The starting design is a 119-residue nanobody, and its target is a response regulatory domain-containing protein from Spirosoma. Everything we say about structures and binding comes from prediction, with no experiment behind it.

Target sequence: MKSDNKWVALLDEDQDDFMILQQGINTWAPNLELHWFKSFTQFEQLLQTDMNLPSSIVLNGISPTGSEIDWIKRFKLDSRLAKIPIIILTEEYWEAQNQLYRAAGVFDYQPKPVSQSDLKHFIGRISDSITI

Starting nanobody: QVQLVESGGGLVQAGGSLRLSCAASGSISNVLAKGWYRQAPGKQRELVATIYKSGRLLYADSVKGRFTISRDNAKNTVYLQMNSLKPEDTAVYYCRHDIDRGGVIVDYWGQGTQVTVSS

Predicted complex (target, then binder):
């Protein structure tokens, strides 16, 4: 990192999700850096280094159970990491899942964008998470 | 080095259709996204449609349902089928490729093709 730019971690195995979010960030939040991690292990290894923590985390589909709840609970138990806002990116929106994630302290739960306005909205939620 | 050449633009009446093509040549391995952008006089360039490596699509809201992006990987060509054209679609249309160059994503652009939709 050559700059003091805030950064967002994407924990997601899907390369297209990375490309889509990168396009949105380049367009509507160009001061944010997006860093892609394909597993919790890869992200946890970075957290063991002496570098800046992300300003926000986007999670999609990397939990073995198909739900990110167990990972979120572990993350919230670490006082260093507990204040970092978490956004869940989902293939299919279910209100019951939204309620579950919100009760676990997640900042937002959003379906994958399928249009430019969806993507702009999602990038806006990332920016909102960082300014709170 | 990558070269992108658009074709298929022109003058068409409102309600009509056009098909744009973008042929890619050069070092075109590892293309992560292919897309179409447009710029009307006095306006900023805007996204029209993108097709990603896995085939996932993203459209501008103003063209969704009317425009279809597709590709032919064997010909290194990406297409934009534009149906139900409106005067608001009048713009120069640019092809874009996003290519992974040793871990760095580099964007390449064509010279553009004019689309004019008369009322």
């Amino acid at each position: 990192m050559k700059s003091d730019n805030k950064w967002v971690a994407l924990l997601d195995e899907d390369q297209d999700d990375f490309m889509i979010l990168q396009q949105g960030i380049n367009t509507w939040a160009p001061n944010l850096e997006l860093h892609w991690f394909k597993s919790f292990t890869q992200f946890e290894q970075l957290l063991q280094t002496d570098m800046n923590l992300p300003s926000s985390i986007v999670l999609n589909g990397i939990s073995p159970t198909g739900s990110e709840i167990d990972w979120i609970k572990r993350f919230k138990l670490d006082s260093r990491l507990a204040k970092i806002p978490i956004i869940i990116l989902t293939e299919e929106y279910w209100e019951a899942q939204n309620q579950l994630y919100r009760a676990a302290g997640v900042f937002d739960y959003q379906p994958k964008p399928v249009s430019q306005s969806d993507l702009k909205h999602f990038i806006g939620r990332i920016s909102d998470s960082i300014t709170i | 080095q990558v070269q992108l050449v658009e074709s298929g633009g022109g003058l068409v009446q409102a309600g009509g259709s056009l098909r744009l093509s973008c042929a890619a040549s050069g070092s075109i391995s590892n293309v992560l996204a292919k897309g179409w952008y447009r710029q009307a006089p006095g306006k900023q360039r805007e996204l029209v449609a993108t097709i990603y490596k896995s085939g996932r699509l993203l459209y501008a809201d103003s063209v969704k349902g009317r425009f279809t992006i597709s590709r032919d990987n064997a010909k290194n060509t990406v297409y934009l089928q534009m149906n139900s054209l409106k005067p608001e679609d009048t713009a120069v249309y640019y092809c874009r490729h996003d290519i992974d160059r040793g871990g760095v994503i580099v964007d390449y652009w064509g010279q553009g093709t004019q689309v004019t939709v008369s009322s």

We number residues sequentially along each chain, not by an antibody scheme.

The nanobody sits across two stretches of the target. On the first, which is mostly helical, its CDR2 residue Tyr52 lies against target Asp16, Met19 and Ile20 and hydrogen bonds to Gln23, while binder Ser54 bonds to Asp16. Binder Leu32, Asp98 and Ile105 gather around target Met19.

The second stretch runs from a loop into a helix. Here binder Leu58 rests on target Val114 and Ser115, binder Tyr59 pairs its backbone with that of Gln116, and framework residues Leu47 and Asp61 meet target Gln116 and Ser117, respectively. Binder Arg56 spans both stretches, forming a salt bridge with target Asp17 and lying near the like charge of Lys112.

## Mutant 1

We begin with threonine 50 to valine in CDR2, which ranks better than the start. Thr50 only grazes target Gln23, valine makes no lasting contact, and binder Tyr52 loses its hydrogen bond to Gln23. The contacts don't explain the gain, but Val50 is carried forward.

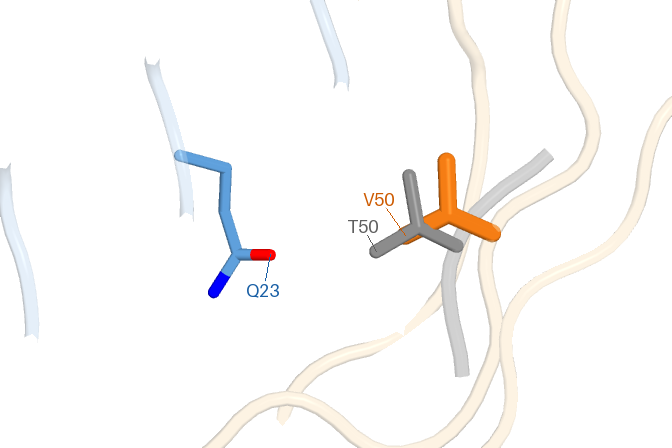
Threonine 50 to valine beside target Gln23, with the old side chain gray, the new one orange and the target blue. Each close-up shows one of several predicted models, with close polar atoms joined by dashes; the discussion ignores those that don't recur across predictions.

## Mutant 2

Tyrosine 52 to histidine, glycine 55 to alanine, leucine 58 to isoleucine and tyrosine 59 to phenylalanine together score far below the best design so far. No reliable binding arrangement emerges. These CDR2 mutations disturb contacts with both target stretches at once, so we can't single one out.

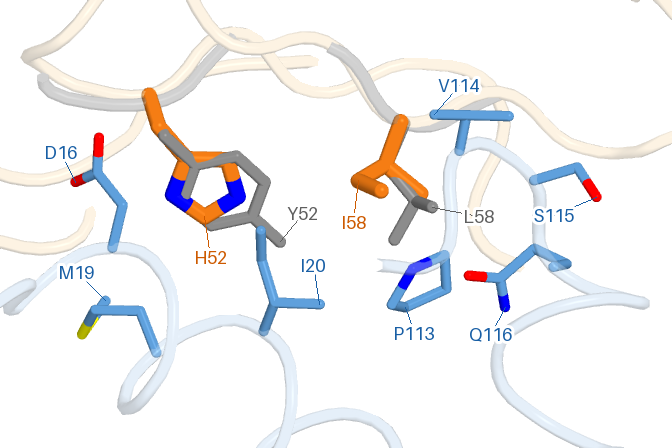
Leucine 58 to isoleucine and tyrosine 52 to histidine, with target Asp16, Met19, Ile20, Val114 and Ser115.

## Mutant 3

With tyrosine 52 to histidine, arginine 56 to leucine and tyrosine 59 to leucine, predicted affinity falls sharply. The model cannot place this nanobody with confidence. Leucine cannot reproduce arginine's salt bridge to target Asp17, and histidine offers Met19 and Ile20 a smaller ring; either might contribute.

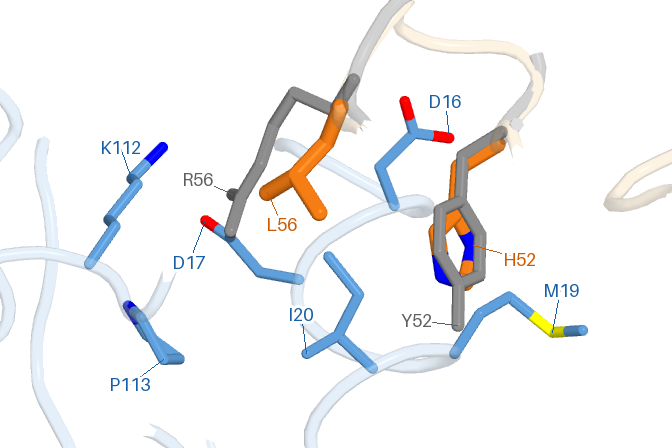
Arginine 56 to leucine and tyrosine 52 to histidine, laid onto the earlier pose, with target Asp17, Met19, Ile20 and Lys112.

## Mutant 4

Next come leucine 32 to valine, serine 54 to aspartate, leucine 57 to phenylalanine and aspartate 98 to serine. The mutant ranks far worse, with no dependable pose. Ser54 hydrogen bonds to target Asp16, so an aspartate there plausibly brings repulsion, though it isn't tested alone.

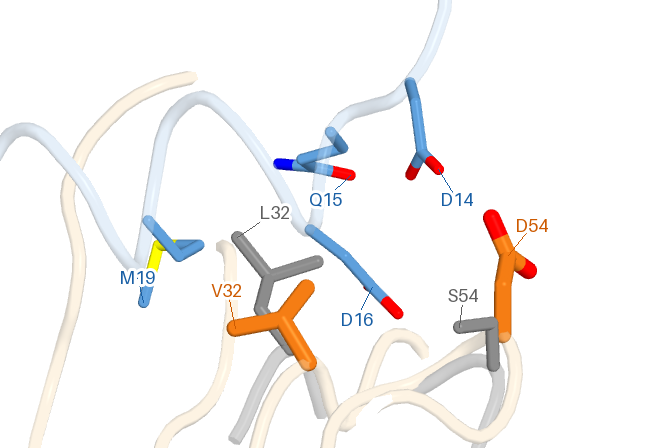
Serine 54 to aspartate and leucine 32 to valine, with target Asp14, Gln15, Asp16 and Met19.

## Mutant 5

Isoleucine 99 to phenylalanine, in CDR3, leaves the prediction about level. Neither side chain holds a contact with the target, and we keep isoleucine.

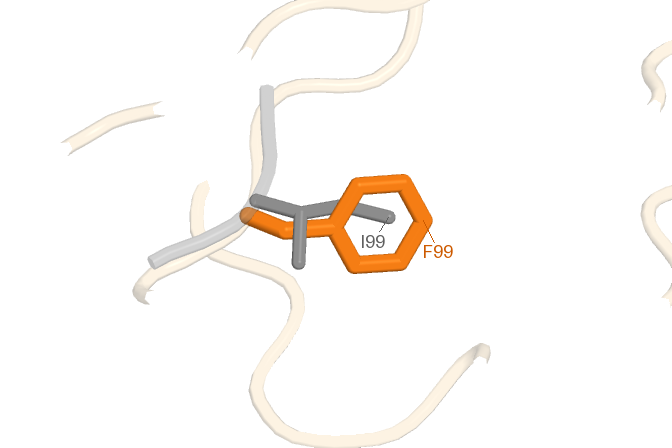
Isoleucine 99 to phenylalanine, with no target residue near enough to draw.

## Mutant 6

Serine 29 to threonine, serine 54 to arginine and aspartate 98 to tyrosine come out ahead in the prediction. Arg54 forms a salt bridge with target Asp14 and lies along Asp16, which gains hydrogen bonds from the backbone of binder Gly55 and Arg56. Binder Tyr98 touches Met19, as the aspartate did, and Thr29 stays off the interface.

A positive charge suits this acidic patch and is the likeliest explanation, though it isn't isolated. All three mutations are carried forward.

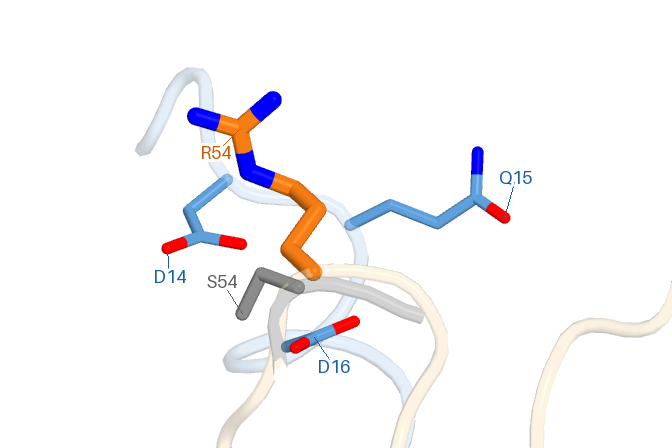
Serine 54 to arginine, with target Asp14, Gln15 and Asp16.

## Mutant 7

We combine lysine 34 to threonine, valine 50 back to threonine, tyrosine 59 to serine and isoleucine 99 to phenylalanine, and predicted affinity rises. Of these positions, only 59 steadily contacts the target. Serine keeps the backbone pairing with target Gln116 and gives up that with Val114, while binder Leu58 gains contact with Pro113. The cause is unclear, but this becomes the best design so far.

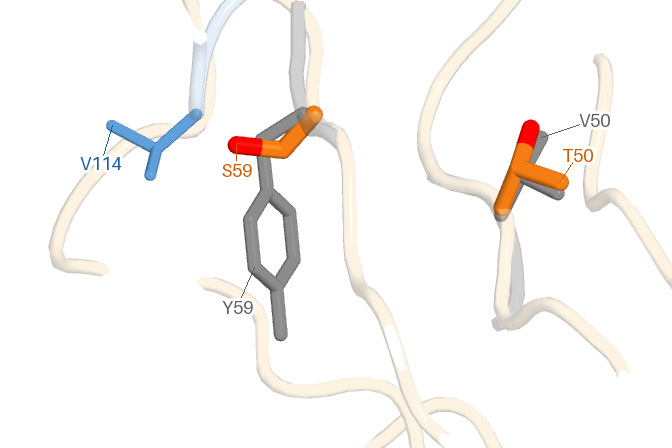
Tyrosine 59 to serine and valine 50 to threonine, with target Val114.

## Mutant 8

Tyrosine 52 to threonine, arginine 54 to tyrosine and tyrosine 98 to aspartate rank worse. Thr52 bonds to target Asp16 but no longer reaches Met19 or Gln23, and Tyr54 cannot keep the salt bridge to Asp14. New contacts elsewhere, including binder Thr50 bonding to Gln23, apparently don't compensate.

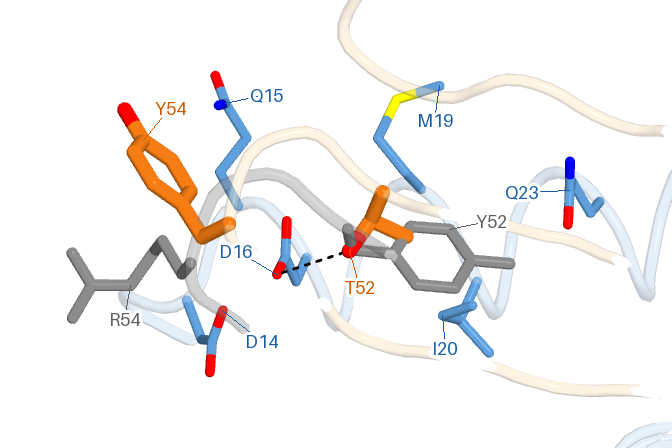
Tyrosine 52 to threonine and arginine 54 to tyrosine, with target Asp14, Asp16, Met19 and Gln23.

## Mutant 9

Isoleucine 28 to threonine, arginine 54 to tyrosine, serine 59 to tyrosine and tyrosine 98 to glutamate come out behind in the prediction. Tyr54 again trades the salt bridge with target Asp14 for contact with Gln15, suggesting that charge serves better than bulk here. Binder Tyr52 also loses its bond to Gln23, and Leu58 leaves Pro113.

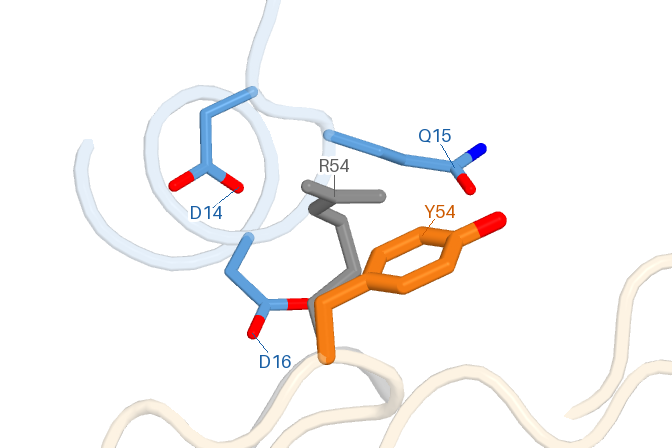
Arginine 54 to tyrosine, with target Asp14, Gln15 and Asp16.

## Mutant 10

Alanine 33 to threonine, in CDR1, is computed to be strongly unfavorable. Both residues merely brush target Met19, while binder Leu58 moves from Pro113 toward Ile20 and Leu119. Perhaps the branched side chain disturbs the surrounding loops, but the contacts don't account for so large a drop.

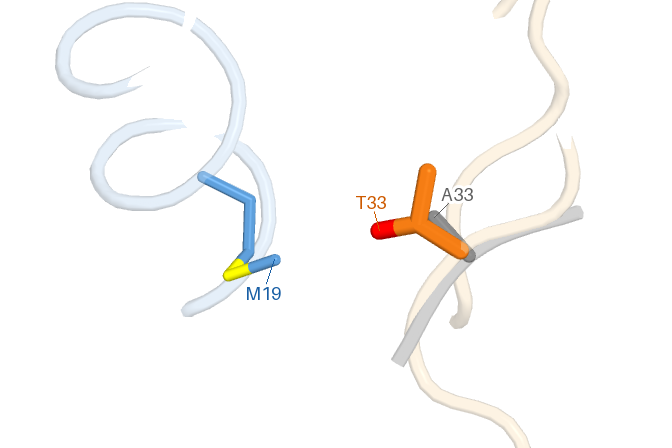
Alanine 33 to threonine, beside target Met19.

## Mutant 11

Tyrosine 52 to serine, glycine 55 to lysine and leucine 57 to alanine score below the best design so far. Ser52 reaches only target Asp16, giving up Met19, Ile20 and Gln23. Binder positions 55 and 56 lose their backbone bonds to Asp16, possibly because this turn needs glycine's flexibility.

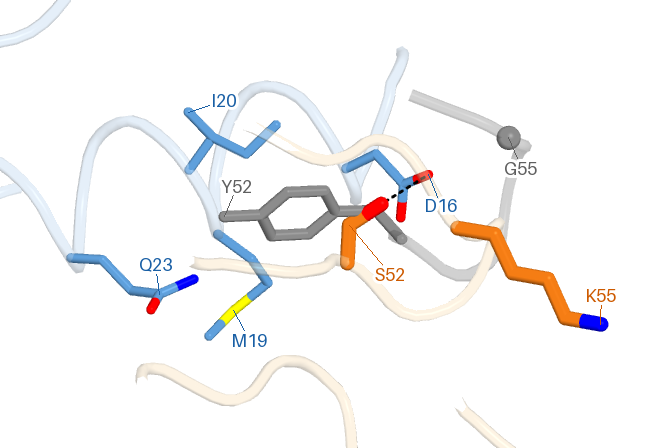
Tyrosine 52 to serine and glycine 55 to lysine, with target Asp16, Met19, Ile20 and Gln23.

## Mutant 12

Arginine 56 to histidine ranks about the same. Histidine still lies against target Asp16, Ile20 and Lys112. It loses the salt bridge to Asp17 and the bond to Pro113's backbone, but also removes a positive charge from beside Lys112, and these effects may cancel. Arg56 stays.

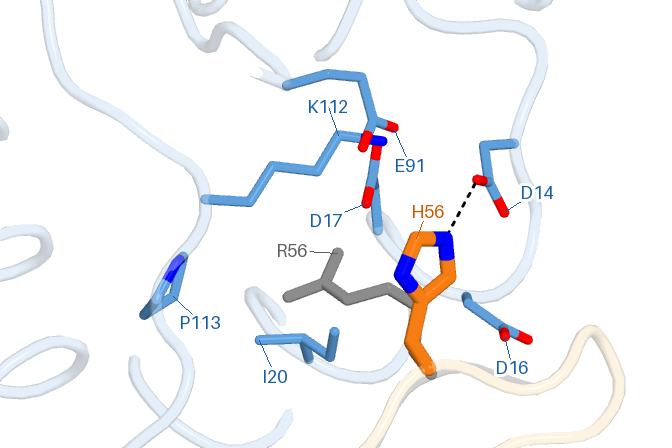
Arginine 56 to histidine, with target Asp16, Asp17, Ile20, Lys112 and Pro113.

## Mutant 13

Tyrosine 52 to histidine, arginine 56 to leucine and leucine 57 to methionine rank far worse. The nanobody shifts on the target. His52 keeps Met19, Ile20 and Gln23, but binder positions 52, 53, 54 and 56 all lose contacts with target Asp16. Although binder Arg54 gains a salt bridge to Asp17, that weakened hold on Asp16 probably costs more.

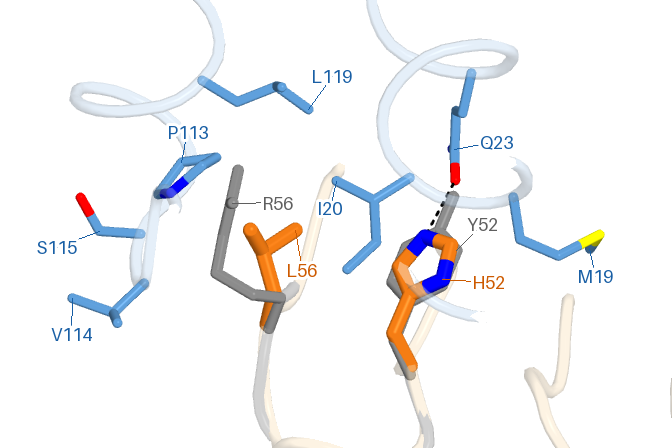
Arginine 56 to leucine and tyrosine 52 to histidine, the old binder laid onto the new pose, with target Met19, Ile20, Gln23 and Val114.

## Mutant 14

With leucine 58 to asparagine, predicted affinity falls steeply. Asparagine adds hydrogen bonds to target Ser115 and Gln116 but abandons Pro113 and Val114. Those nonpolar residues seem to want a hydrophobic partner, and a polar group must shed water to make its bonds, so extra hydrogen bonds need not help.

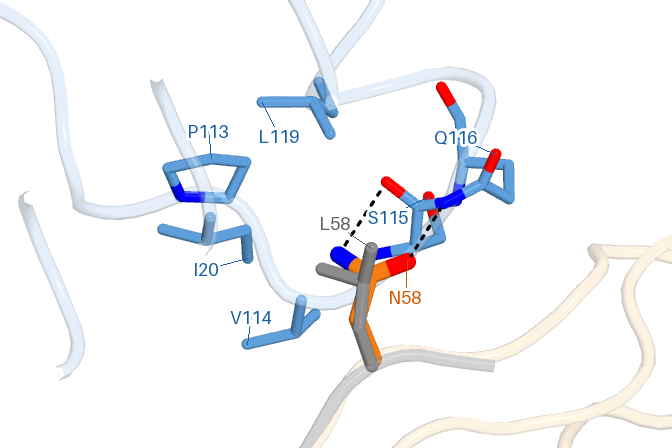
Leucine 58 to asparagine, with target Pro113, Val114, Ser115 and Gln116.

## Mutant 15

Leucine 57 to tryptophan comes out far behind in the prediction. Either residue only skims target Val114, and binder Leu58 even gains contact with Ile20 and Leu119. The interface offers no clear explanation; the large ring may fit poorly within the nanobody itself.

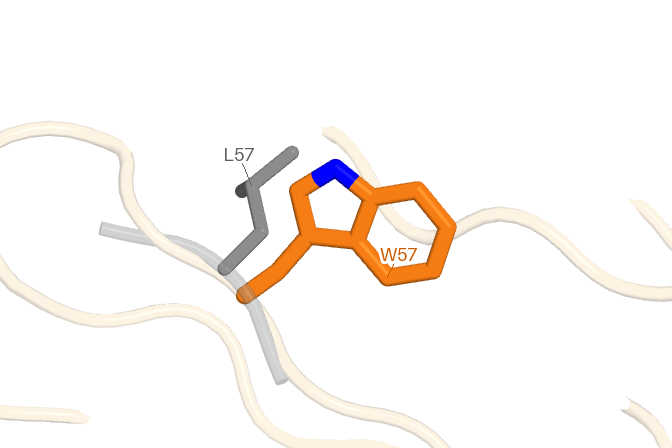
Leucine 57 to tryptophan, with no target residue near enough to draw.

## Mutant 16

Lysine 53 to leucine, serine 59 to tyrosine, tyrosine 98 to aspartate and glycine 102 to serine are computed to be unfavorable. Positions 53 and 59 keep their backbone bonds to target Asp16 and Gln116, but binder Leu58 loses Pro113. Removing a positive charge and adding a negative one may also suit this acidic site poorly.

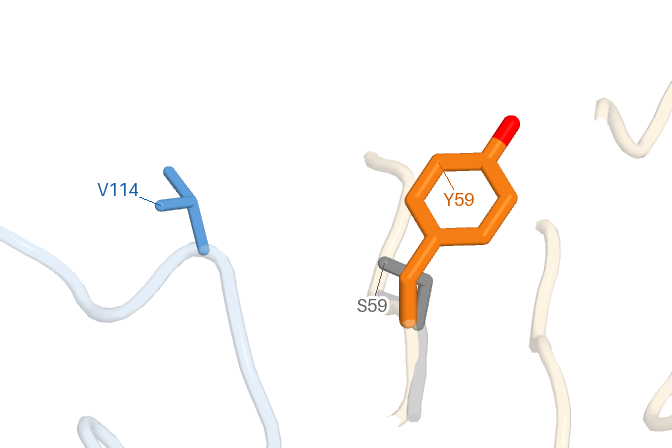
Serine 59 to tyrosine, with target Val114.

## Mutant 17

Leucine 32 to tryptophan, tyrosine 52 to leucine and leucine 57 to tryptophan score far below the best design so far. No trustworthy pose remains. Trp57 is already costly alone, and the other mutations alter side chains that cover target Met19.

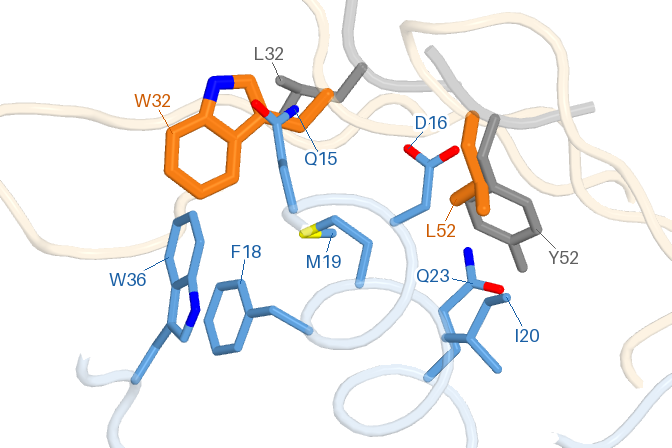
Tyrosine 52 to leucine and leucine 32 to tryptophan, with target Asp16, Met19, Ile20 and Gln23.

## Mutant 18

Tyrosine 52 to asparagine, arginine 54 to lysine and tyrosine 98 to glutamine rank far worse, and the nanobody's placement is uncertain. Lysine preserves the charge suited to target Asp14, so we might suspect the missing ring over Met19 and Ile20, without being able to separate the mutations.

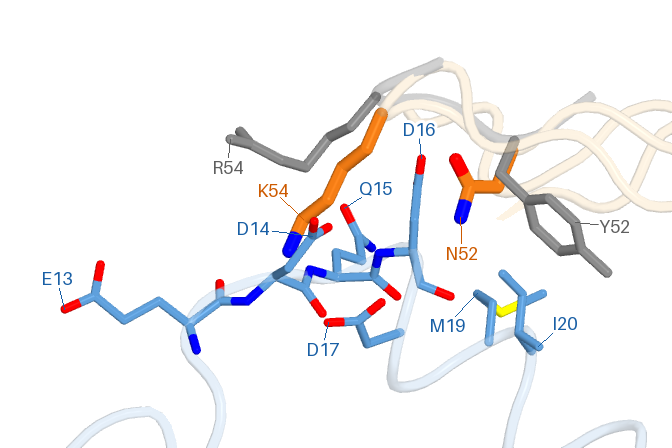
Tyrosine 52 to asparagine and arginine 54 to lysine, laid onto the earlier pose, with target Asp14, Asp16, Met19 and Ile20.

## What this target wants

The best design overall is mutant 7, which ranks far better than the start and has a confidently predicted interface. It carries Thr29, Thr34, Arg54, Ser59, Tyr98 and Phe99, with position 50 back at threonine.

Final nanobody: QVQLVESGGGLVQAGGSLRLSCAASGSITNVLATGWYRQAPGKQRELVATIYKRGRLLSADSVKGRFTISRDNAKNTVYLQMNSLKPEDTAVYYCRHYFDRGGVIVDYWGQGTQVTVSS

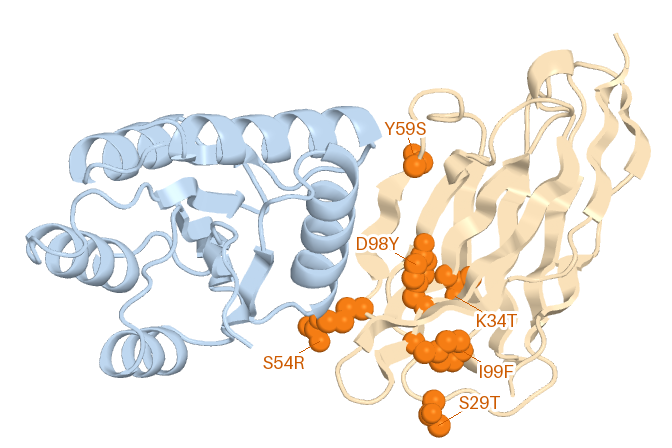
The final complex, with the target pale blue, the nanobody pale orange and side chains that differ from the start as orange spheres.

The predictions favor an interface carried by CDR2. At the target's acidic patch, they favor binder Arg54 facing Asp14, with the backbone of binder residues 53 to 56 bonding to Asp16. Position 56 takes arginine or histidine about equally well.

Over target Met19 and Ile20, they favor tyrosine at binder position 52, large enough to cover both and polar at its tip for Gln23. Every mutant replacing it ranks worse, although each carries other mutations too. On the other stretch, they favor hydrophobic Leu58 against target Pro113 and Val114, beside a backbone pairing of binder position 59 with Gln116.

The clearest things to avoid, each computed to be very costly alone, are asparagine at binder position 58, threonine at 33 and tryptophan at 57. The last two hardly meet the target, so even the edge of this interface needs care.